Scientist: What surface does the nanobody cover on this target, a DksA C4-type domain-containing protein from a Myxococcales bacterium?

The target is: MSDIEAPQWSVQTAETWIKALLPEPVIRSELPGDVVLLQAGDPGQVVVRLKPAALRIGVFSQRWWRDRGVLVDETLIAVPWVRLPSSLVHAQAVVRSLIEAATALRRSRYFHCEVCQQQRPPELQVATSTGKRTCQTCWAEQ

The starting nanobody is: QVQLQESGGGLVQPGGSLRLSCAASGTISSRPVLGWYRQAPGKERELVASIFSTGYTSYAESVEGRFTISRDNVKNTLYLQMNSLKPEDTAMYYCRDFARNSWGQGTQVTVSS

Predicted starting complex, target first:
């Protein structure tokens, strides 16, 4: 009986090379259900959950609660381990492309702070009444 | 501002097929991620399929092998080909541009014996 259907990749066999593809810093946590959580970037960019059956890639996002942004994440894709190429080079290429797309998505939601002229993540935006679009850092220095 | 318009839903018997369309008011070729969600009565909206700017596609386990997501960059249209439909596929289907957090109005798919 052929075992060609057996997964080449798993949490144990893929974590190291997936972590190496993520923007630094990477914060690793273990969650119930044998899930490894990797939160990548500062400010946060991408979230990866290595689950027993699948790799989940998400993006950091924000939700307003009253007058402040709360950092959350949202899943973009779930890739069963059996669907990744068995070749390391090809598996890395697939996962890298997904991480790059997730990062581009996160960056597309940044805003331009008219005070410091920097692109800032949306959760740092001050609620606008009038005047310039301003990030929280610039607002606090006024 | 990108507006999304779903179409192609309807009533179909189990085992049947439907092709959903999502017409965008603007260019979709450079969008990092587009996708289809569905929401059954009394349930949360769930991701059904996604397509990345690189062409990579992904599907929920419940639809793998039956549904196919694709895009036409000339017509700026996202598609969901749904085959071998089951009663549990009954839902309102929405397309989404993840980058702009944009949603369509939805198209109803009803699979009834």
């Amino acid at each position: 009986m052929s075992d060609i259907e057996a997964p080449q990749w798993s949490v144990q066999t893929a974590e190291t090379w997936i972590k190496a593809l993520l923007p630094e810093p990477v914060i690793r946590s273990e969650l119930p259900g044998d899930v490894v959580l990797l939160q990548a970037g500062d400010p946060g960019q991408v979230v990866v959950r290595l689950k027993p059956a699948a790799l989940r890639i998400g993006v950091f996002s924000q939700r307003w609660w009253r007058d402040r942004g709360v950092l959350v994440d949202e899943t973009l894709i779930a890739v069963p381990w059996v669907r990744l190429p068995s070749s390391l080079v090809h598996a890395q290429a697939v996962v890298r492309s997904l991480i790059e797309a997730a990062t581009a998505l996160r960056r597309s939601r940044y805003f331009h702070c008219e005070v410091c002229q920097q692109q800032r993540p949306p959760e740092l935006q001050v609620a606008t009444s009038t005047g310039k679009r301003t990030c929280q850092t610039c607002w606090a220095e006024q | 501002q990108v507006q999304l318009q779903e179409s192609g839903g309807g009533l179909v018997q189990p085992g049947g097929s439907l092709r959903l369309s999502c017409a965008a008011s603007g260019t979709i070729s450079s969008r990092p991620v587009l996708g289809w969600y569905r929401q059954a009565p009394g349930k949360e909206r769930e991701l059904v399929a996604s397509i990345f700017s690189t062409g990579y596609t992904s599907y929920a386990e419940s639809v793998e092998g039956r549904f196919t997501i694709s895009r036409d960059n000339v017509k700026n249209t996202l598609y969901l080909q749904m085959n071998s439909l089951k009663p549990e596929d009954t839902a309102m289907y929405y397309c989404r541009d993840f980058a702009r957090n944009s949603w369509g109005q939805g198209t109803q798919v009803t699979v009834s014996s």

Colleague: The modelled site spans beta strands and a neighbouring helix, though the starting design has no reliable pose. Every structure and effect on binding here is computed by a predictive model, not measured. Numbering runs sequentially along each chain rather than by an antibody scheme.

Scientist: The first round changes binder threonine 54 to serine, in CDR2, with no contacts yet to go on. Would that help or hurt the interaction?

Colleague: It is predicted to help, and becomes the incumbent. A credible pose appears, with Ser54 grazing target Ser97. So light a contact does not explain the gain.

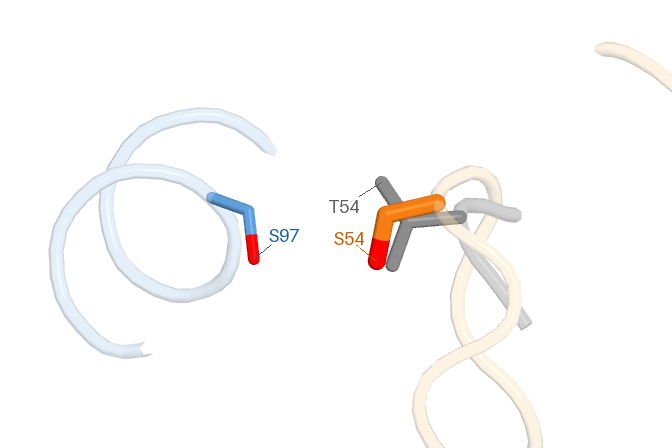
Threonine 54 to serine near target Ser97, with the old side chain gray, the new one orange and target residues blue. These views use one predicted model apiece and draw its polar contacts as dashes; the description keeps to bonds found in a majority of the models.

Scientist: In CDR3, Arg96 forms a salt bridge with target Glu74 and lies near the like-charged target Arg109. Does arginine 96 to asparagine diminish binding?

Colleague: Yes, predicted binding is diminished, and the pose becomes uncertain. Short, neutral asparagine probably cannot replace the charge pairing.

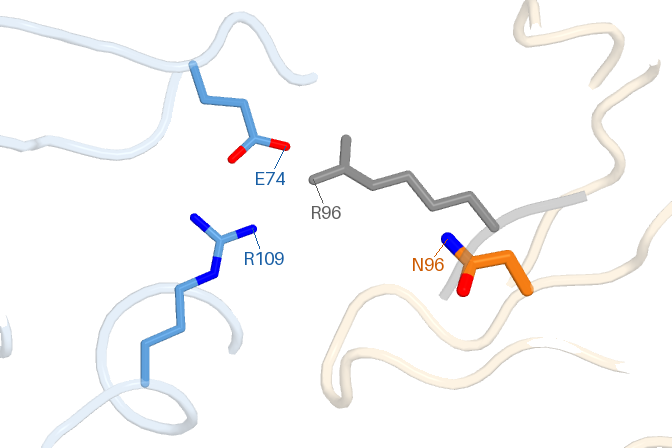
Arginine 96 to asparagine, with target Glu74 and Arg109.

Scientist: Val33 in CDR1 brushes target Leu76 and Leu105. Would valine 33 to tyrosine mature affinity?

Colleague: No, it sharply erodes predicted affinity, leaving no dependable pose. A large, rigid ring may not fit beside those leucines.

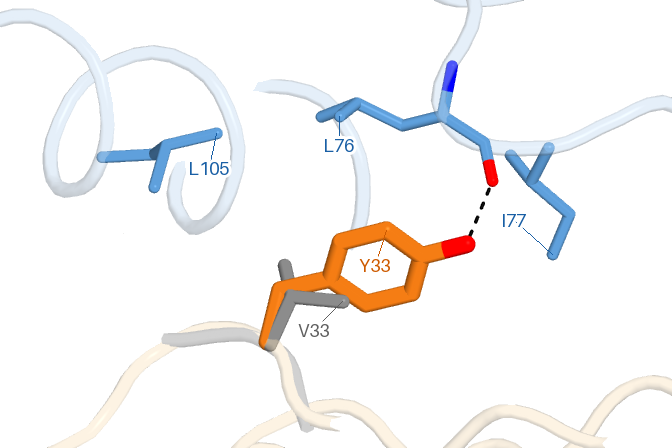
Valine 33 to tyrosine, with target Leu76, Ile77 and Leu105.

Scientist: Its neighbour Pro32 rests against Ala101, Ala104 and Leu105 on the target helix. Does proline 32 to asparagine make a better binder than the incumbent?

Colleague: No, a poorer one is predicted, with no settled placement. A polar amide seems ill suited to that nonpolar patch.

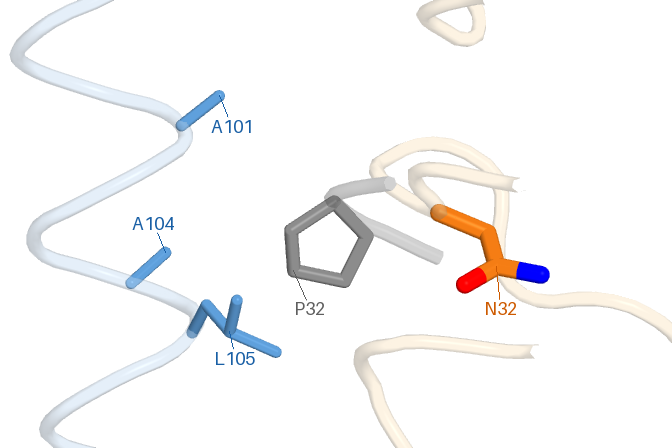
Proline 32 to asparagine, with target Ala101, Ala104 and Leu105.

Scientist: Ser53 in CDR2 just reaches target Ala101. Would serine 53 to glutamate help or hurt?

Colleague: Hurt badly, by the prediction. The pose is no longer reliable, perhaps because a longer, charged side chain crowds a nonpolar part of the helix.

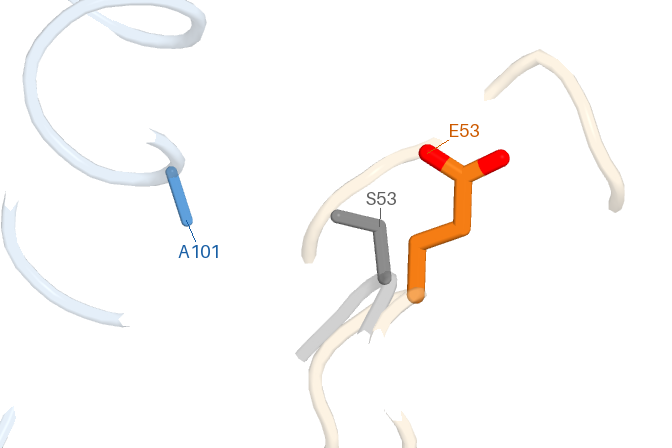
Serine 53 to glutamate, laid onto the earlier pose beside target Ala101.

Scientist: Phe98 in CDR3 packs against target Leu76 and Leu105, and its backbone hydrogen-bonds to target Arg109. Does phenylalanine 98 to methionine diminish binding?

Colleague: Yes, computed binding is greatly diminished, and no clear pose remains. Methionine is also hydrophobic, so the ring's flat shape probably matters.

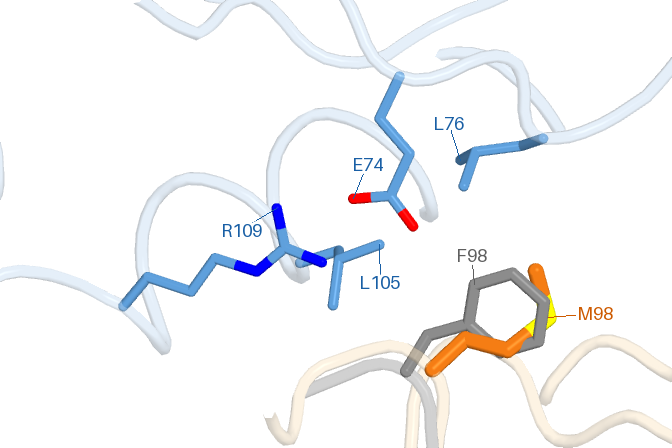
Phenylalanine 98 to methionine, laid onto the earlier pose beside target Leu76, Leu105 and Arg109.

Scientist: Back at the binder's salt bridge to target Glu74, would arginine 96 to lysine count as affinity-maturing?

Colleague: No, expected affinity erodes severely, and the placement is doubtful. Positive charge alone appears insufficient; the bridge may need arginine's reach and its forked hydrogen-bonding group.

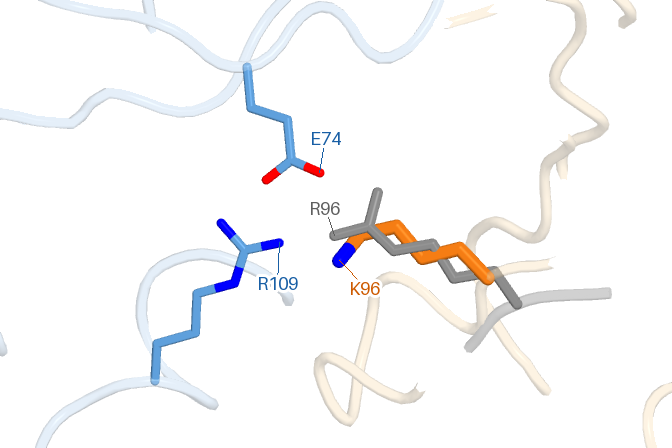
Arginine 96 to lysine, with target Glu74 and Arg109.

Scientist: Ala99 in CDR3 skims target Leu105, Ser108 and Arg109. Is the alanine 99 to proline version a better binder than the incumbent?

Colleague: No, it is modelled as far poorer, without a trustworthy pose. Proline restricts the backbone and removes its amide hydrogen, which could distort the loop carrying Phe98.

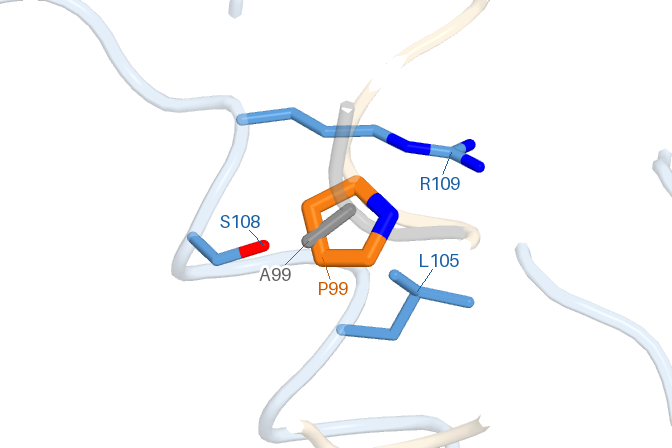
Alanine 99 to proline, laid onto the earlier pose beside target Leu105, Ser108 and Arg109.

Scientist: Would proline 32 to serine, where CDR1 meets target Ala101, Ala104 and Leu105, help or hurt?

Colleague: It is predicted to hurt a great deal, and the pose is unresolved. Small, polar serine probably supplies neither proline's nonpolar surface nor its stiffness.

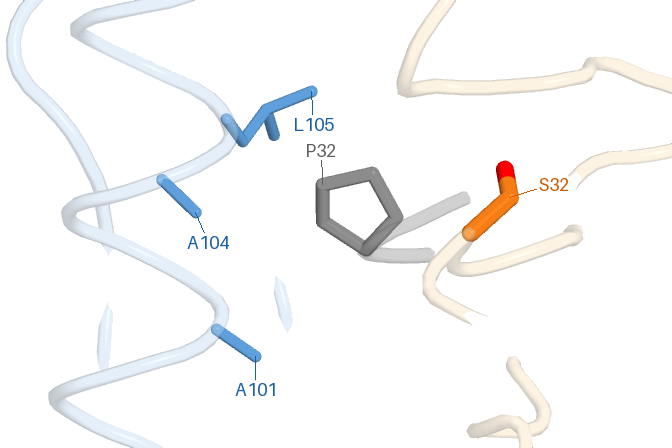
Proline 32 to serine, with target Ala101, Ala104 and Leu105.

Scientist: At that same helix contact, is binding diminished by binder proline 32 to glycine?

Colleague: Yes, modelled binding falls, again with an uncertain pose. Asparagine, serine and glycine all lose ground, suggesting that the ring contributes packing, loop shape or both.

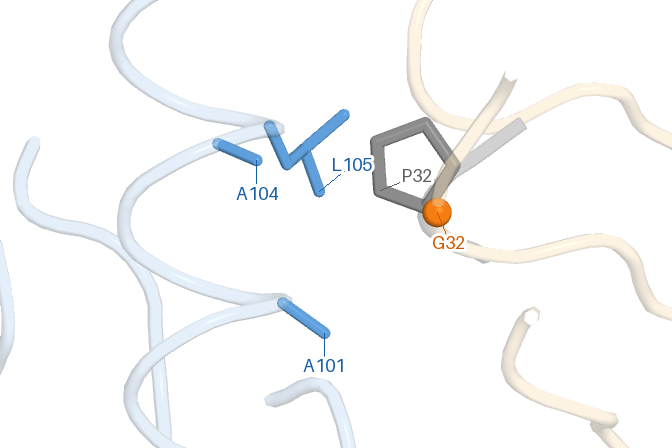
Proline 32 to glycine, laid onto the earlier pose beside target Ala101, Ala104 and Leu105.

Scientist: Ser58 in CDR2 sits against Ile77 on a target strand. Would serine 58 to glycine mature affinity?

Colleague: Yes, predicted affinity rises greatly, and the change joins Ser54 in the incumbent. Gly58 only brushes target Ile77 and Ala78. Binder Leu47 gains packing against target Thr75, while binder Pro32 loses its packing against target Ala104. Removing the side chain may let the nanobody settle better along the strand.

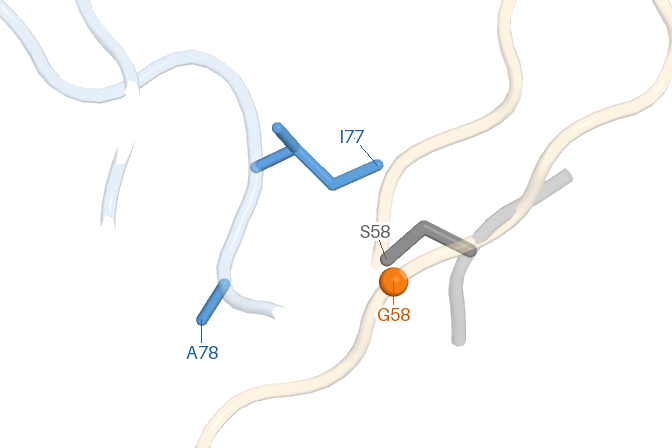
Serine 58 to glycine, with target Ile77 and Ala78.

Scientist: Binder Ala99 now lightly contacts target Leu105 and Arg109. Does alanine 99 to isoleucine give a better binder than this incumbent?

Colleague: No, they are predicted to be on par, so alanine stays. Isoleucine makes the same glancing contacts, and its extra bulk apparently finds nothing to fill.

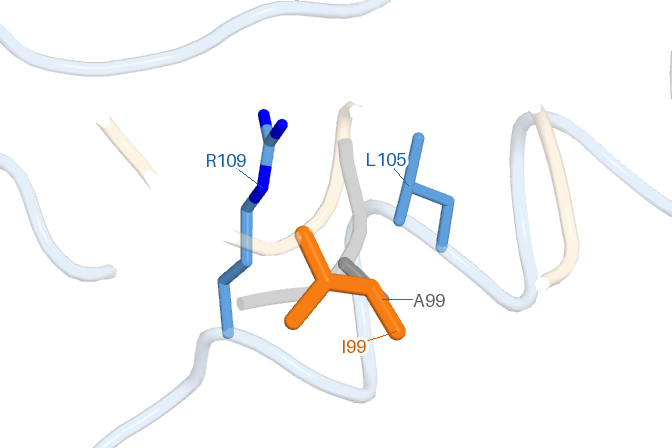
Alanine 99 to isoleucine, with target Leu105 and Arg109.

Scientist: Tyr56 in CDR2 nestles against target Ile77, Val79, Val94 and Leu98. Would tyrosine 56 to arginine help or hurt?

Colleague: Hurt severely, according to the prediction, which finds no convincing pose. That hydrophobic patch between strand and helix probably suits a ring much better than a charge.

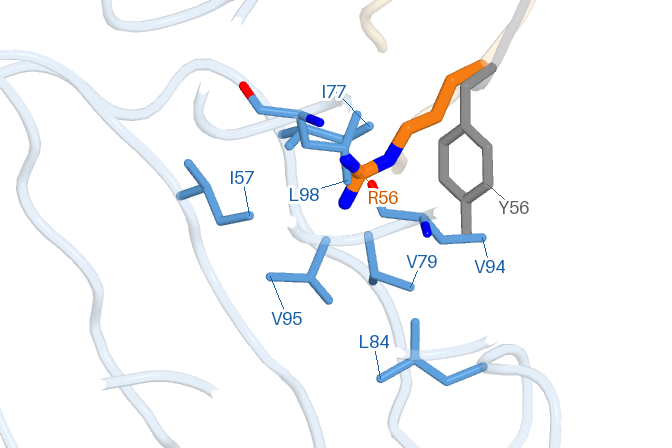
Tyrosine 56 to arginine, laid onto the earlier pose beside target Ile77, Val79, Val94 and Leu98.

Scientist: Phe52, also in CDR2, lies against target Leu76, Ile77, Leu98 and Ala101. Is binding diminished with phenylalanine 52 to aspartate?

Colleague: Yes, predicted binding drops steeply, and the nanobody cannot be placed reliably. Aspartate likely forfeits the ring's packing, and burying its charge would be costly.

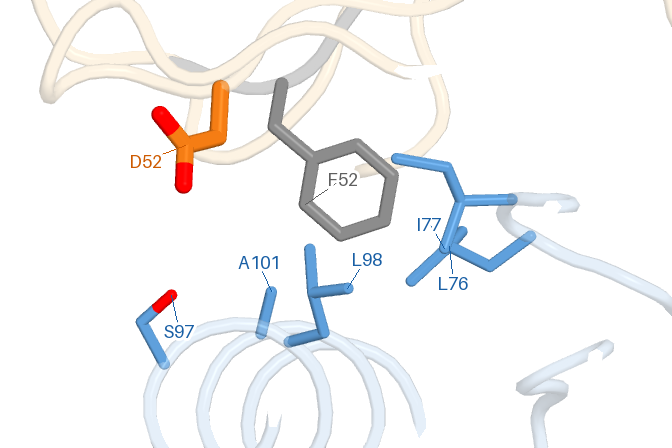
Phenylalanine 52 to aspartate, with target Leu76, Ile77, Leu98 and Ala101.

Scientist: Returning to the binder ring on target Ile77, Val79, Val94 and Leu98, would tyrosine 56 to aspartate mature affinity?

Colleague: No, it heavily erodes computed affinity and leaves the pose undetermined. With both charges disfavoured here, the likely need is broad nonpolar contact.

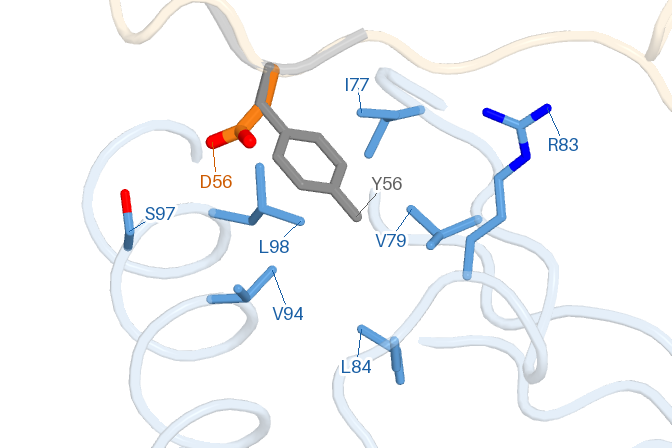
Tyrosine 56 to aspartate, laid onto the earlier pose beside target Ile77, Val79, Val94 and Leu98.

Scientist: Ser50 in CDR2 hydrogen-bonds to the backbone of target Leu76. Is the serine 50 to aspartate version a better binder than the incumbent?

Colleague: No, it is expected to be much poorer, with no firm pose. Aspartate cannot donate a hydrogen bond as serine can, and its charge may be unwelcome against the strand.

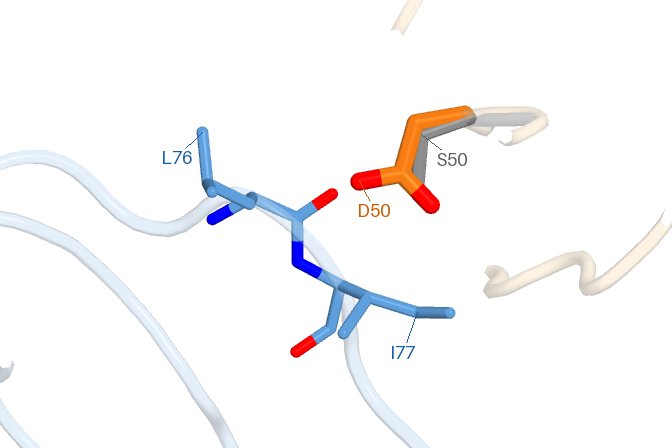
Serine 50 to aspartate, laid onto the earlier pose beside target Leu76 and Ile77.

Scientist: At that same bond to target Leu76, would binder serine 50 to lysine help or hurt?

Colleague: It is predicted to hurt greatly. Lysine keeps the hydrogen bond, but the pose shifts. Binder Pro32 regains target Ala104, and binder Ser54 hydrogen-bonds to target Ser97. However, binder Leu47 and Phe98 lose their packing against target Thr75 and Leu76, respectively, and binder Arg96 loses its salt bridge. Accommodating the long side chain seems to cost more valuable contacts than it creates.

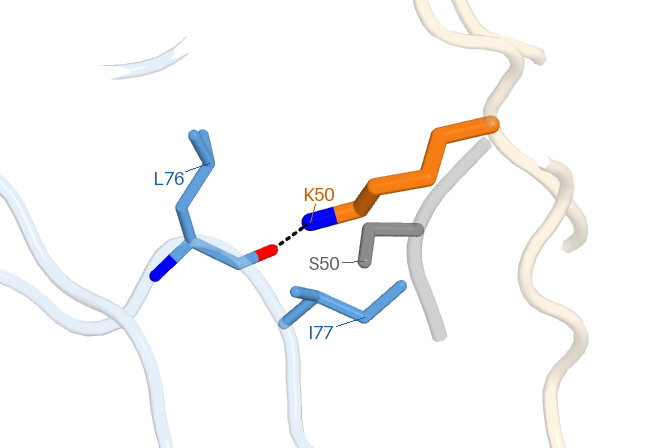
Serine 50 to lysine, with target Leu76 and Ile77.

Scientist: Binder Val33 still only grazes target Leu76 and Leu105. Does valine 33 to leucine diminish binding?

Colleague: No, predicted binding is enhanced, and the change is kept. Leu33 packs against target Leu76, while binder Phe52 gives up that contact, and binder Glu61 gains packing against target Ala54. Leucine probably adds enough reach without the bulk of tyrosine.

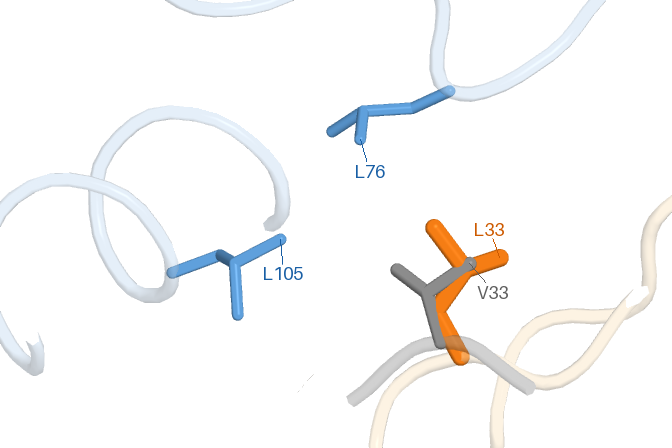
Valine 33 to leucine, with target Leu76 and Leu105.

Scientist: Which design is best overall?

Colleague: The one combining threonine 54 to serine, serine 58 to glycine and valine 33 to leucine. It has a confidently modelled interface and far better predicted binding than the start.

Its sequence is: QVQLQESGGGLVQPGGSLRLSCAASGTISSRPLLGWYRQAPGKERELVASIFSSGYTGYAESVEGRFTISRDNVKNTLYLQMNSLKPEDTAMYYCRDFARNSWGQGTQVTVSS

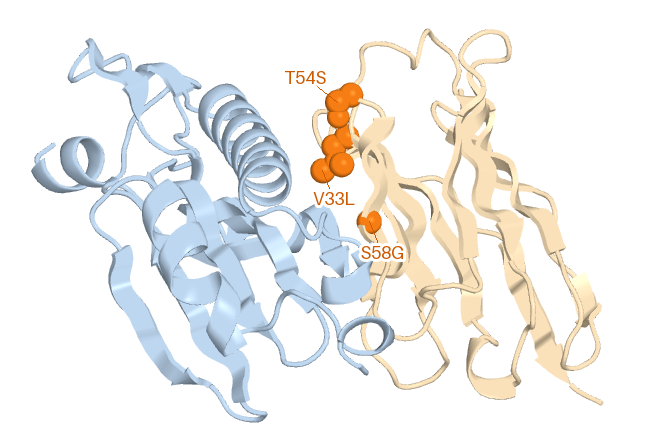
The final complex, with the target pale blue, the binder pale orange and side chains that differ from the start as orange spheres.

Scientist: What does this target want from a binder?

Colleague: The predictions favour a hydrophobic centre. Aromatic binder residues Phe52 and Tyr56 cover target Ile77 and Leu98, while binder Leu33 and Phe98 pack against target Leu76. Along that strand, small binder residues do best: serine at 50 for its hydrogen bond, and glycine at 58, beside the backbone bond from binder Tyr59 to target Ala78.

Salt bridges surround this centre. Binder Arg96 pairs with target Glu74, and lysine is no substitute. Framework Glu61 and Glu64 pair with target Arg56 and Arg83, respectively, though no round tests them.

On the binder, the predictions also favour keeping Pro32, Ser53 and Ser54, and avoiding tyrosine at 33, methionine at 98, proline at 99, and charged side chains at 50, 52, 53 and 56.